The starting design was a 93-residue helical minibinder directed at a Pseudonocardia protein containing a HicB-like antitoxin domain.

Target sequence: MTGHHHFEVVAWRADRRLTLYVPGIEASTTVDDPRAAEDAVRDLIADLTGVDPGEITCDIRLGRPWRSGI

Starting binder sequence: GPLTERQKKNAEEFIDNFLAFKLEKFRELGIKLSREELLEFFREKRERFIGALLQAFASQYGKGFDPEEVYKYAKKYFEEFMIEFVDVFLRLN

Predicted complex (target, then binder):
Amino acid sequence: MTGHHHFEVVAWRADRRLTLYVPGIEASTTVDDPRAAEDAVRDLIADLTGVDPGEITCDIRLGRPWRSGI
Amino acid sequence: GPLTERQKKNAEEFIDNFLAFKLEKFRELGIKLSREELLEFFREKRERFIGALLQAFASQYGKGFDPEEVYKYAKKYFEEFMIEFVDVFLRLN
């Protein structure tokens, strides 16, 4: 995948903020406004991996915590 | 200091989402692991995963949490809930 890097991102709300988790690099961040999610995740990935932000694609999906016994 | 109830719930939700995501990926990719292999996989990933949880806490709360207390709580919850998740996943698949 030369020149482009695809990252899956899982998003869920926790304690009034949106948590964004990037499993492929085991990193996370949070944002107040969901509209900022893609930029925040792209910046996180670029900062940690050194990949050019313009070569990062993100697939953000909503997490569905699977719960037992509550 | 001790964790707030919101912080405990936040840590639990983080762990729930991680476990659910990884088990779903195994299902989607057709990867079939035994109970023991699944438990070993998650135990090997636990420390790096808790690191990501602490990053989310730092982003969320700044200095308004106790990293040692979060780590202890997350480690305990991860081990206990991991077993339950794996057992339910195997029962359904």

Helices 1 and 2 lay across the target's strands. On helix 1, Phe14, Phe18 and Phe21 covered a patch that included target Val10, Trp12, Tyr21 and Pro23. Helix 2 formed hydrogen bonds along target Ser28 to Thr30 and around target Asp15, while helix 3 met a loop at target Trp66. All structures and binding effects here were computed, and none has been tested experimentally. Each mutant was built from and compared with the best design so far, called the reference.

## Mutant 1: position 61

With aspartate in place of Tyr61, predicted affinity was lower than for the starting reference. The tyrosine had rested against target Asp15 and hydrogen-bonded to it. The mutant could not be placed reliably, but losing the ring and bringing two negative charges together would plausibly be unfavorable.

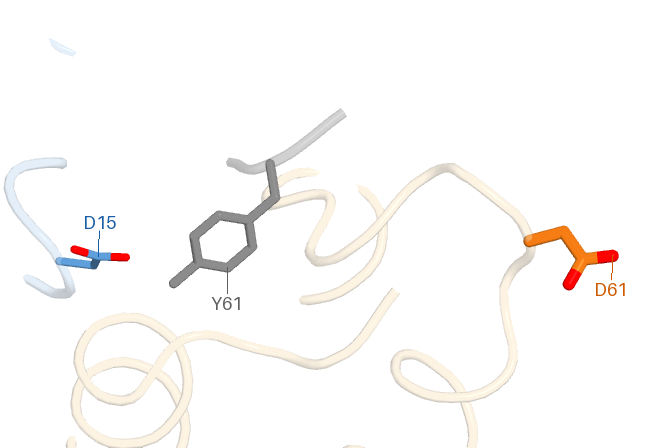
Aspartate (orange) in place of Tyr61 (gray), overlaid on the reference pose beside target Asp15 (blue). Here and below, any dashes link polar atoms that lie close in one sampled model; the text goes by what most predictions agree on, which may be fewer bonds.

## Mutant 2: position 14

Relative to the reference, valine in place of Phe14 made a poorer predicted binder. The phenyl ring had touched target Trp12, Thr19, Tyr21 and Ser28. No dependable binding geometry emerged, and valine was probably too short to span this patch.

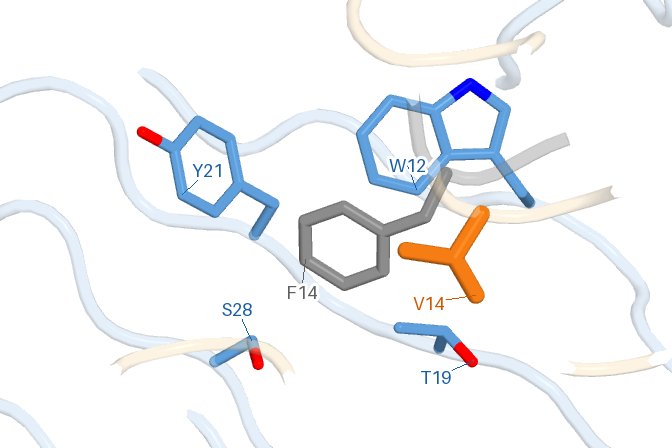
Valine in place of Phe14, with target Trp12, Thr19, Tyr21 and Ser28.

## Mutant 3: position 14

Isoleucine in place of Phe14 loosened predicted binding. Placement was again uncertain. Since neither branched side chain replaced the ring successfully, the site between target Trp12 and Tyr21 seemed to need a broad aromatic face as well as hydrophobicity.

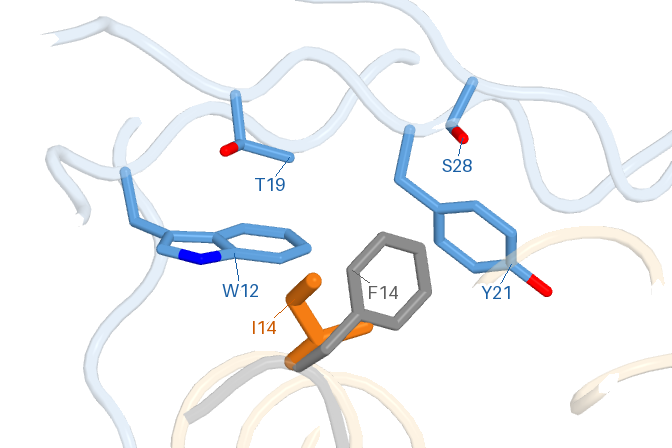
Isoleucine in place of Phe14, overlaid on the reference pose with target Trp12, Thr19, Tyr21 and Ser28.

## Mutant 4: position 55

Aspartate in place of Gln55 gave a worse binder in the calculations. From helix 2, glutamine had contacted target Ala27 and hydrogen-bonded to the backbone of target Ser28. The mutant's contacts were unresolved, but aspartate is shorter and lacks an amide donor, so it may have been unable to keep that bond.

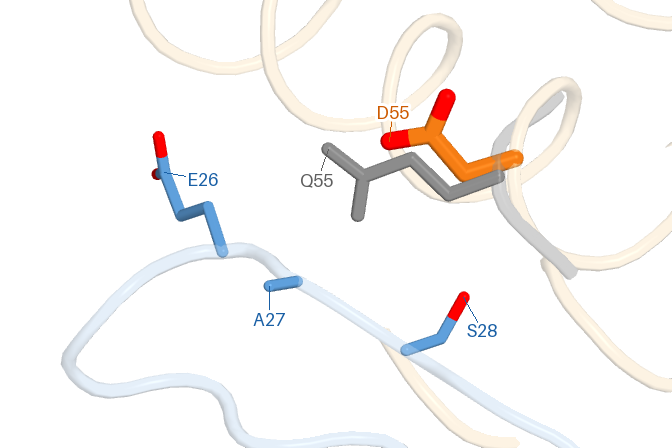
Aspartate in place of Gln55, with target Glu26, Ala27 and Ser28.

## Mutant 5: position 21

With tyrosine in place of Phe21, predicted affinity was higher, and this mutant became the reference. The ring still covered target Val10 and Pro23, while the added hydroxyl hydrogen-bonded to target Glu8, a likely source of the gain.

Elsewhere, binder Asp16 gained a salt bridge to target Arg67, binder Ala20 met target Trp66, and binder Gln60 met target Thr30. A backbone hydrogen bond from binder Ser59 to target Arg17 was lost.

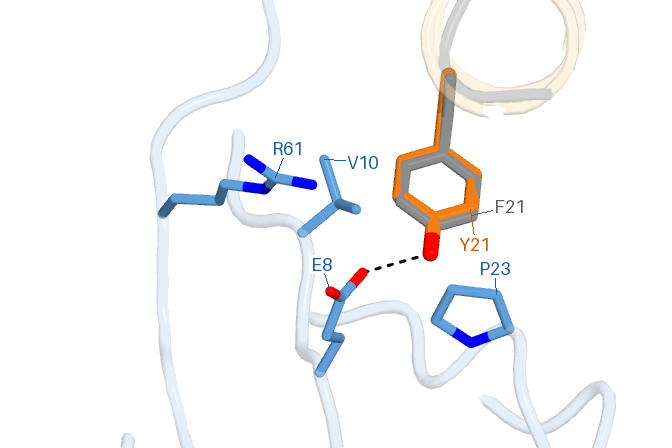
Tyrosine in place of Phe21, with target Glu8, Val10, Pro23 and Arg61.

## Mutant 6: position 55

Relative to the new reference, isoleucine in place of Gln55 made a far poorer predicted binder. Glutamine had lain against target Ala27 and Ser28, bonding to the latter's backbone. The mutant had no trustworthy placement, perhaps because a hydrocarbon side chain left that backbone without a partner.

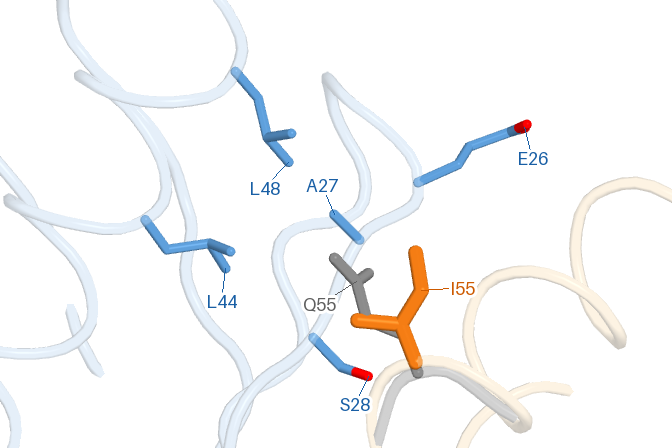
Isoleucine in place of Gln55, with target Glu26, Ala27, Ser28, Leu44 and Leu48.

## Mutant 7: position 55

Serine in place of Gln55 greatly loosened predicted binding and left the complex ill defined. Serine can form hydrogen bonds but probably could not reach target Ser28. Together, the substitutions here suggested that both length and a neutral polar tip mattered.

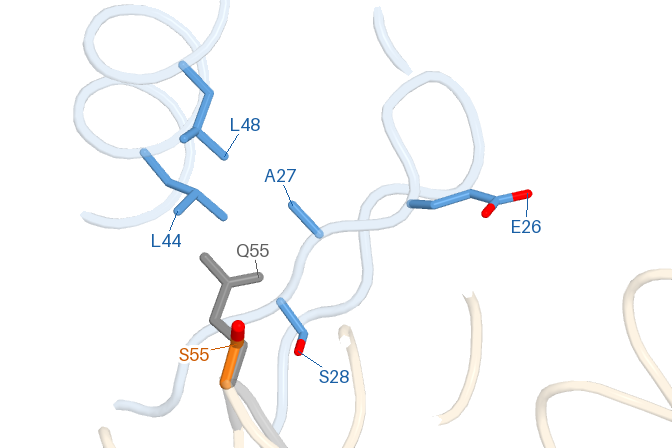
Serine in place of Gln55, with target Glu26, Ala27, Ser28, Leu44 and Leu48.

## Mutant 8: position 17

Tryptophan in place of Asn17 gave a much worse predicted binder. The small asparagine on helix 1 had fitted against target Trp12. An indole may have crowded that space, although the mutant's structure was too uncertain to establish a clash.

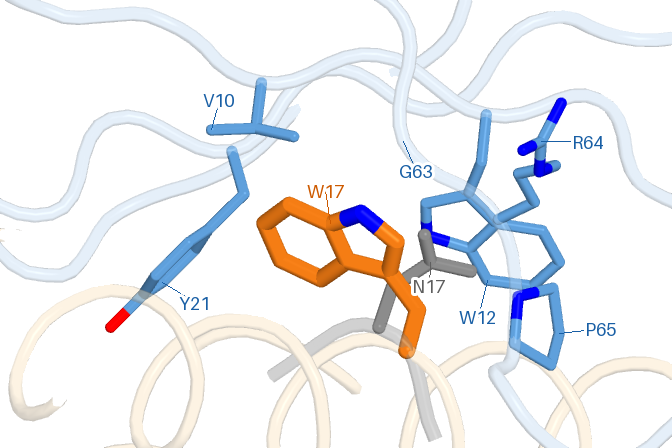
Tryptophan in place of Asn17, with target Val10, Trp12, Tyr21 and Gly63 to Pro65.

## Mutant 9: position 20

With valine in place of Ala20, computed affinity was lower. Both side chains touched target Trp66, but binder Asp16 lost its salt bridge to target Arg67, and binder Gln60 lost contact with target Thr30. The branched valine may have shifted how helix 1 sat.

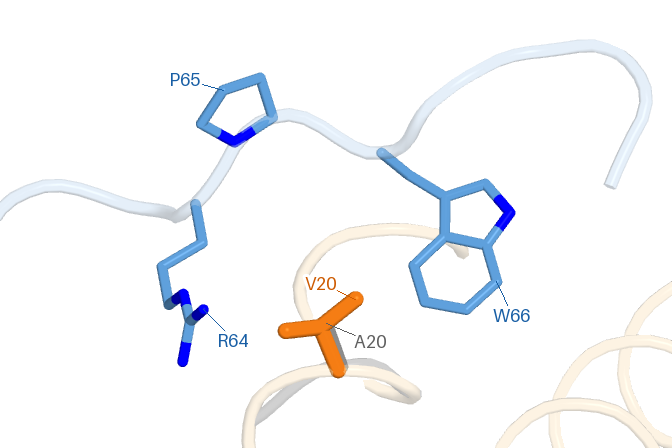
Valine in place of Ala20, with target Arg64, Pro65 and Trp66.

## Mutant 10: position 60

Leucine in place of Gln60 made a far poorer predicted binder than the reference. This helix 2 glutamine had hydrogen-bonded to the target backbone at Ala14 and Asp15 and touched target Arg17 and Thr30. Leucine's side chain cannot make those bonds, which may explain why no convincing complex was obtained.

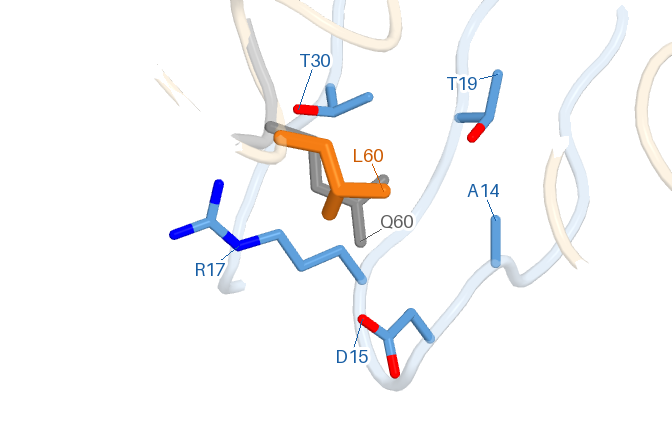
Leucine in place of Gln60, with target Ala14, Asp15, Arg17, Thr19 and Thr30.

## Mutant 11: position 85

Tyrosine in place of Phe85 tightened predicted binding and was carried forward alongside binder Tyr21. Either ring on helix 3 lay against target Trp66 and Arg67, and binder Asn17 gained a contact with target Pro65. The hydroxyl may have suited the loop's polar backbone, though these contacts did not settle the cause.

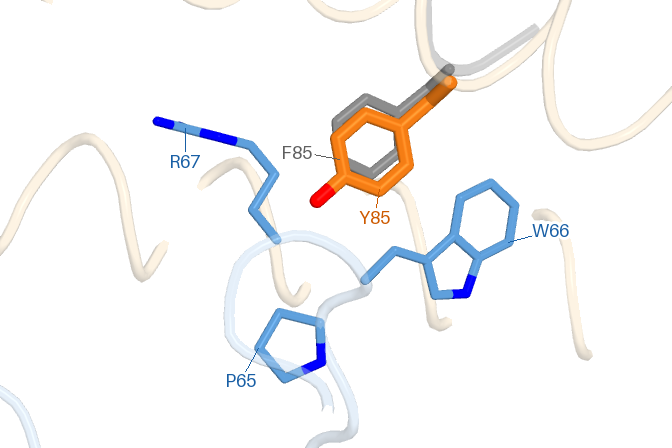
Tyrosine in place of Phe85, with target Pro65, Trp66 and Arg67.

## Mutant 12: position 48

Lysine in place of Arg48 gave a much worse predicted binder, with no reliable placement. The helix 2 arginine had only grazed target Ile25 and Glu26, and lysine kept its positive charge. The contacts did not explain so large a loss.

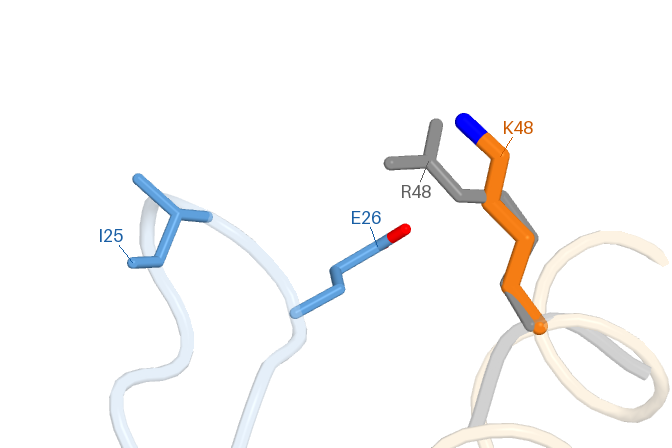
Lysine in place of Arg48, with target Ile25 and Glu26.

## Mutant 13: position 18

With threonine in place of Phe18, expected affinity was far lower. Phenylalanine had leaned on target Tyr21, whereas the mutant's interface was unresolved. Small, polar threonine probably gave up that aromatic contact, and it is also less suited to a helix.

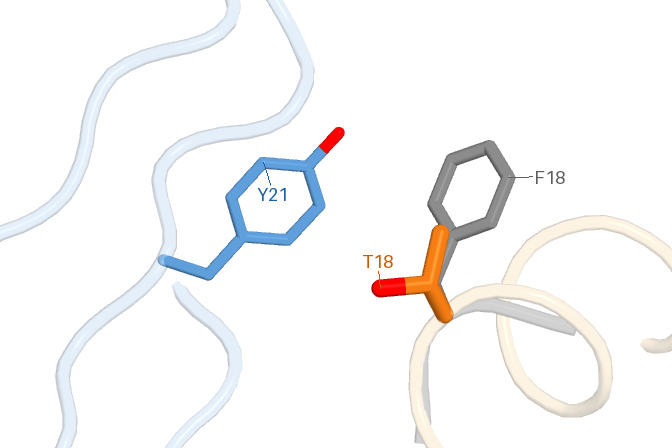
Threonine in place of Phe18, overlaid on the reference pose with target Tyr21.

## Mutant 14: position 59

Relative to the reference, tyrosine in place of Ser59 made a far poorer predicted binder. Serine had nestled against target Thr29 and Thr30, hydrogen-bonding to both and to the latter's backbone. Tyrosine kept only packing against Thr29.

Binder Lys45 gained a salt bridge to target Glu26, and binder Phe49 settled against target Tyr21. Binder Arg6 moved away from the like-charged target Arg16. However, binder Asn10 lost contact with target Ala14, and binder Gln60 lost its bond to the backbone of target Asp15. The bulky ring seemed to have pried this end of the interface apart.

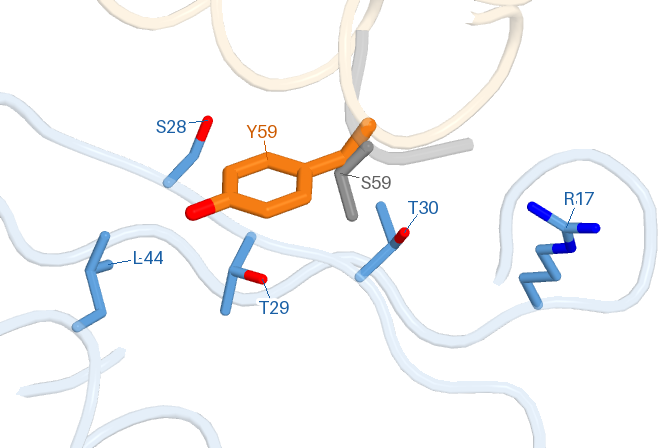
Tyrosine in place of Ser59, with target Arg17, Ser28, Thr29, Thr30 and Leu44.

## Mutant 15: position 85

Leucine in place of Tyr85 sharply loosened predicted binding. The mutant's orientation was uncertain. Both phenylalanine and tyrosine had offered a flat face to target Trp66 and Arg67, which leucine presumably could not reproduce.

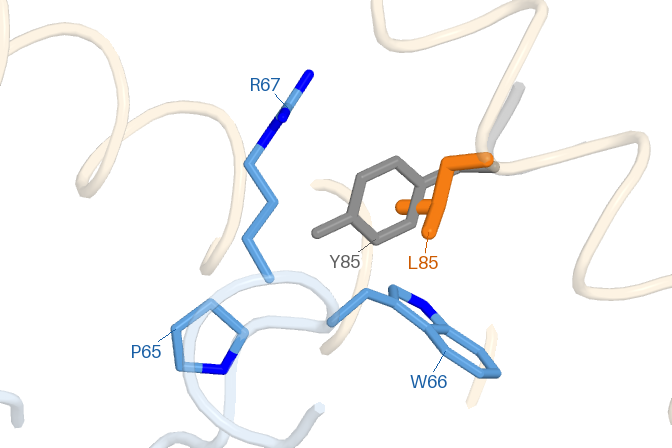
Leucine in place of Tyr85, with target Pro65, Trp66 and Arg67.

## Mutant 16: position 61

Histidine in place of Tyr61 gave a much worse predicted binder and no well-defined complex. Although aromatic and able to donate a hydrogen bond, histidine may have fallen short of target Asp15. Alongside the aspartate result, this suggested that tyrosine's reach mattered.

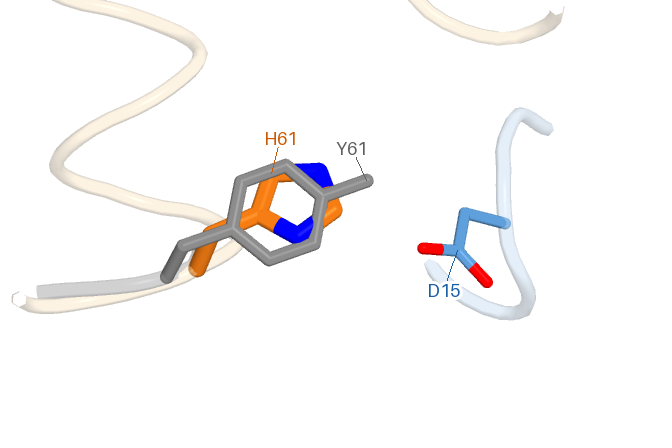
Histidine in place of Tyr61, overlaid on the reference pose with target Asp15.

## Mutant 17: position 49

With glycine in place of Phe49, predicted affinity was far higher, and the mutant became the reference. The helix 2 ring had only brushed target Tyr21 and Glu26, and glycine made no persistent target contact. Binder Lys22, however, gained a salt bridge to target Glu26. Removing the ring may have cleared room for that pairing, outweighing glycine's usual cost in a helix.

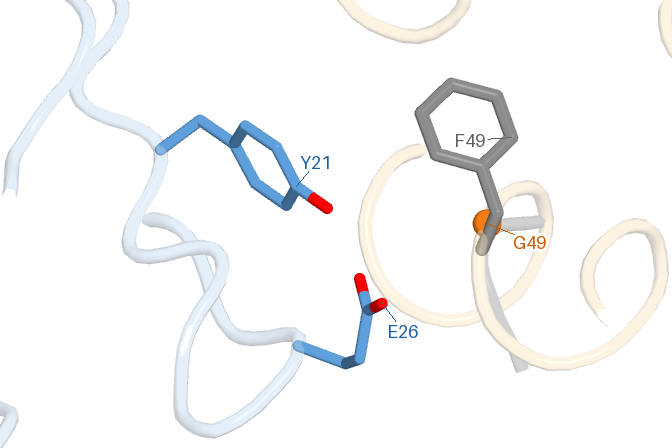
Glycine in place of Phe49, with target Tyr21 and Glu26.

## The final design

The best design carried tyrosine in place of Phe21, glycine in place of Phe49 and tyrosine in place of Phe85. It was predicted to bind far better than the start.

Final binder sequence: GPLTERQKKNAEEFIDNFLAYKLEKFRELGIKLSREELLEFFREKRERGIGALLQAFASQYGKGFDPEEVYKYAKKYFEEFMIEYVDVFLRLN

In its confidently modeled interface, binder Tyr85 also hydrogen-bonded to the backbone of target Trp66 and Arg67. Binder Leu23 touched target Trp66, and binder Glu28 formed a salt bridge with target Arg61.

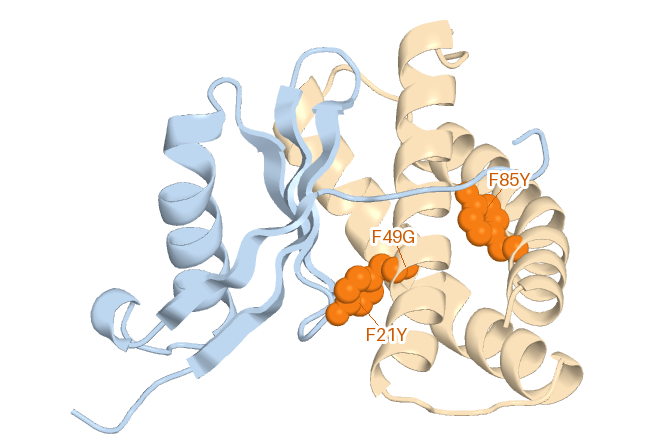
The final complex, with the target pale blue, the binder pale orange and the substituted positions shown as orange spheres.

## What the predictions favored

The predictions favored aromatic binder residues over the target's nonpolar surfaces: Phe14 against target Trp12 and Tyr21, and Phe18 against the latter. At binder positions 21 and 85, tyrosine kept the ring contacts while offering a hydroxyl to target Glu8 and the loop backbone, respectively. Smaller, nonaromatic residues were disfavored at positions 14, 18 and 85.

Along helix 2, they favored hydrogen-bonding side chains of particular lengths: Gln55 and Gln60 for the target backbone, Ser59 for target Thr29 and Thr30, and Tyr61 for target Asp15. Arginine was preferred to lysine at binder position 48, for unclear reasons.

Added bulk was disfavored at binder positions 17, 20 and 59. At position 49, glycine was strongly preferred to phenylalanine, apparently because it left room for binder Lys22 to reach target Glu26.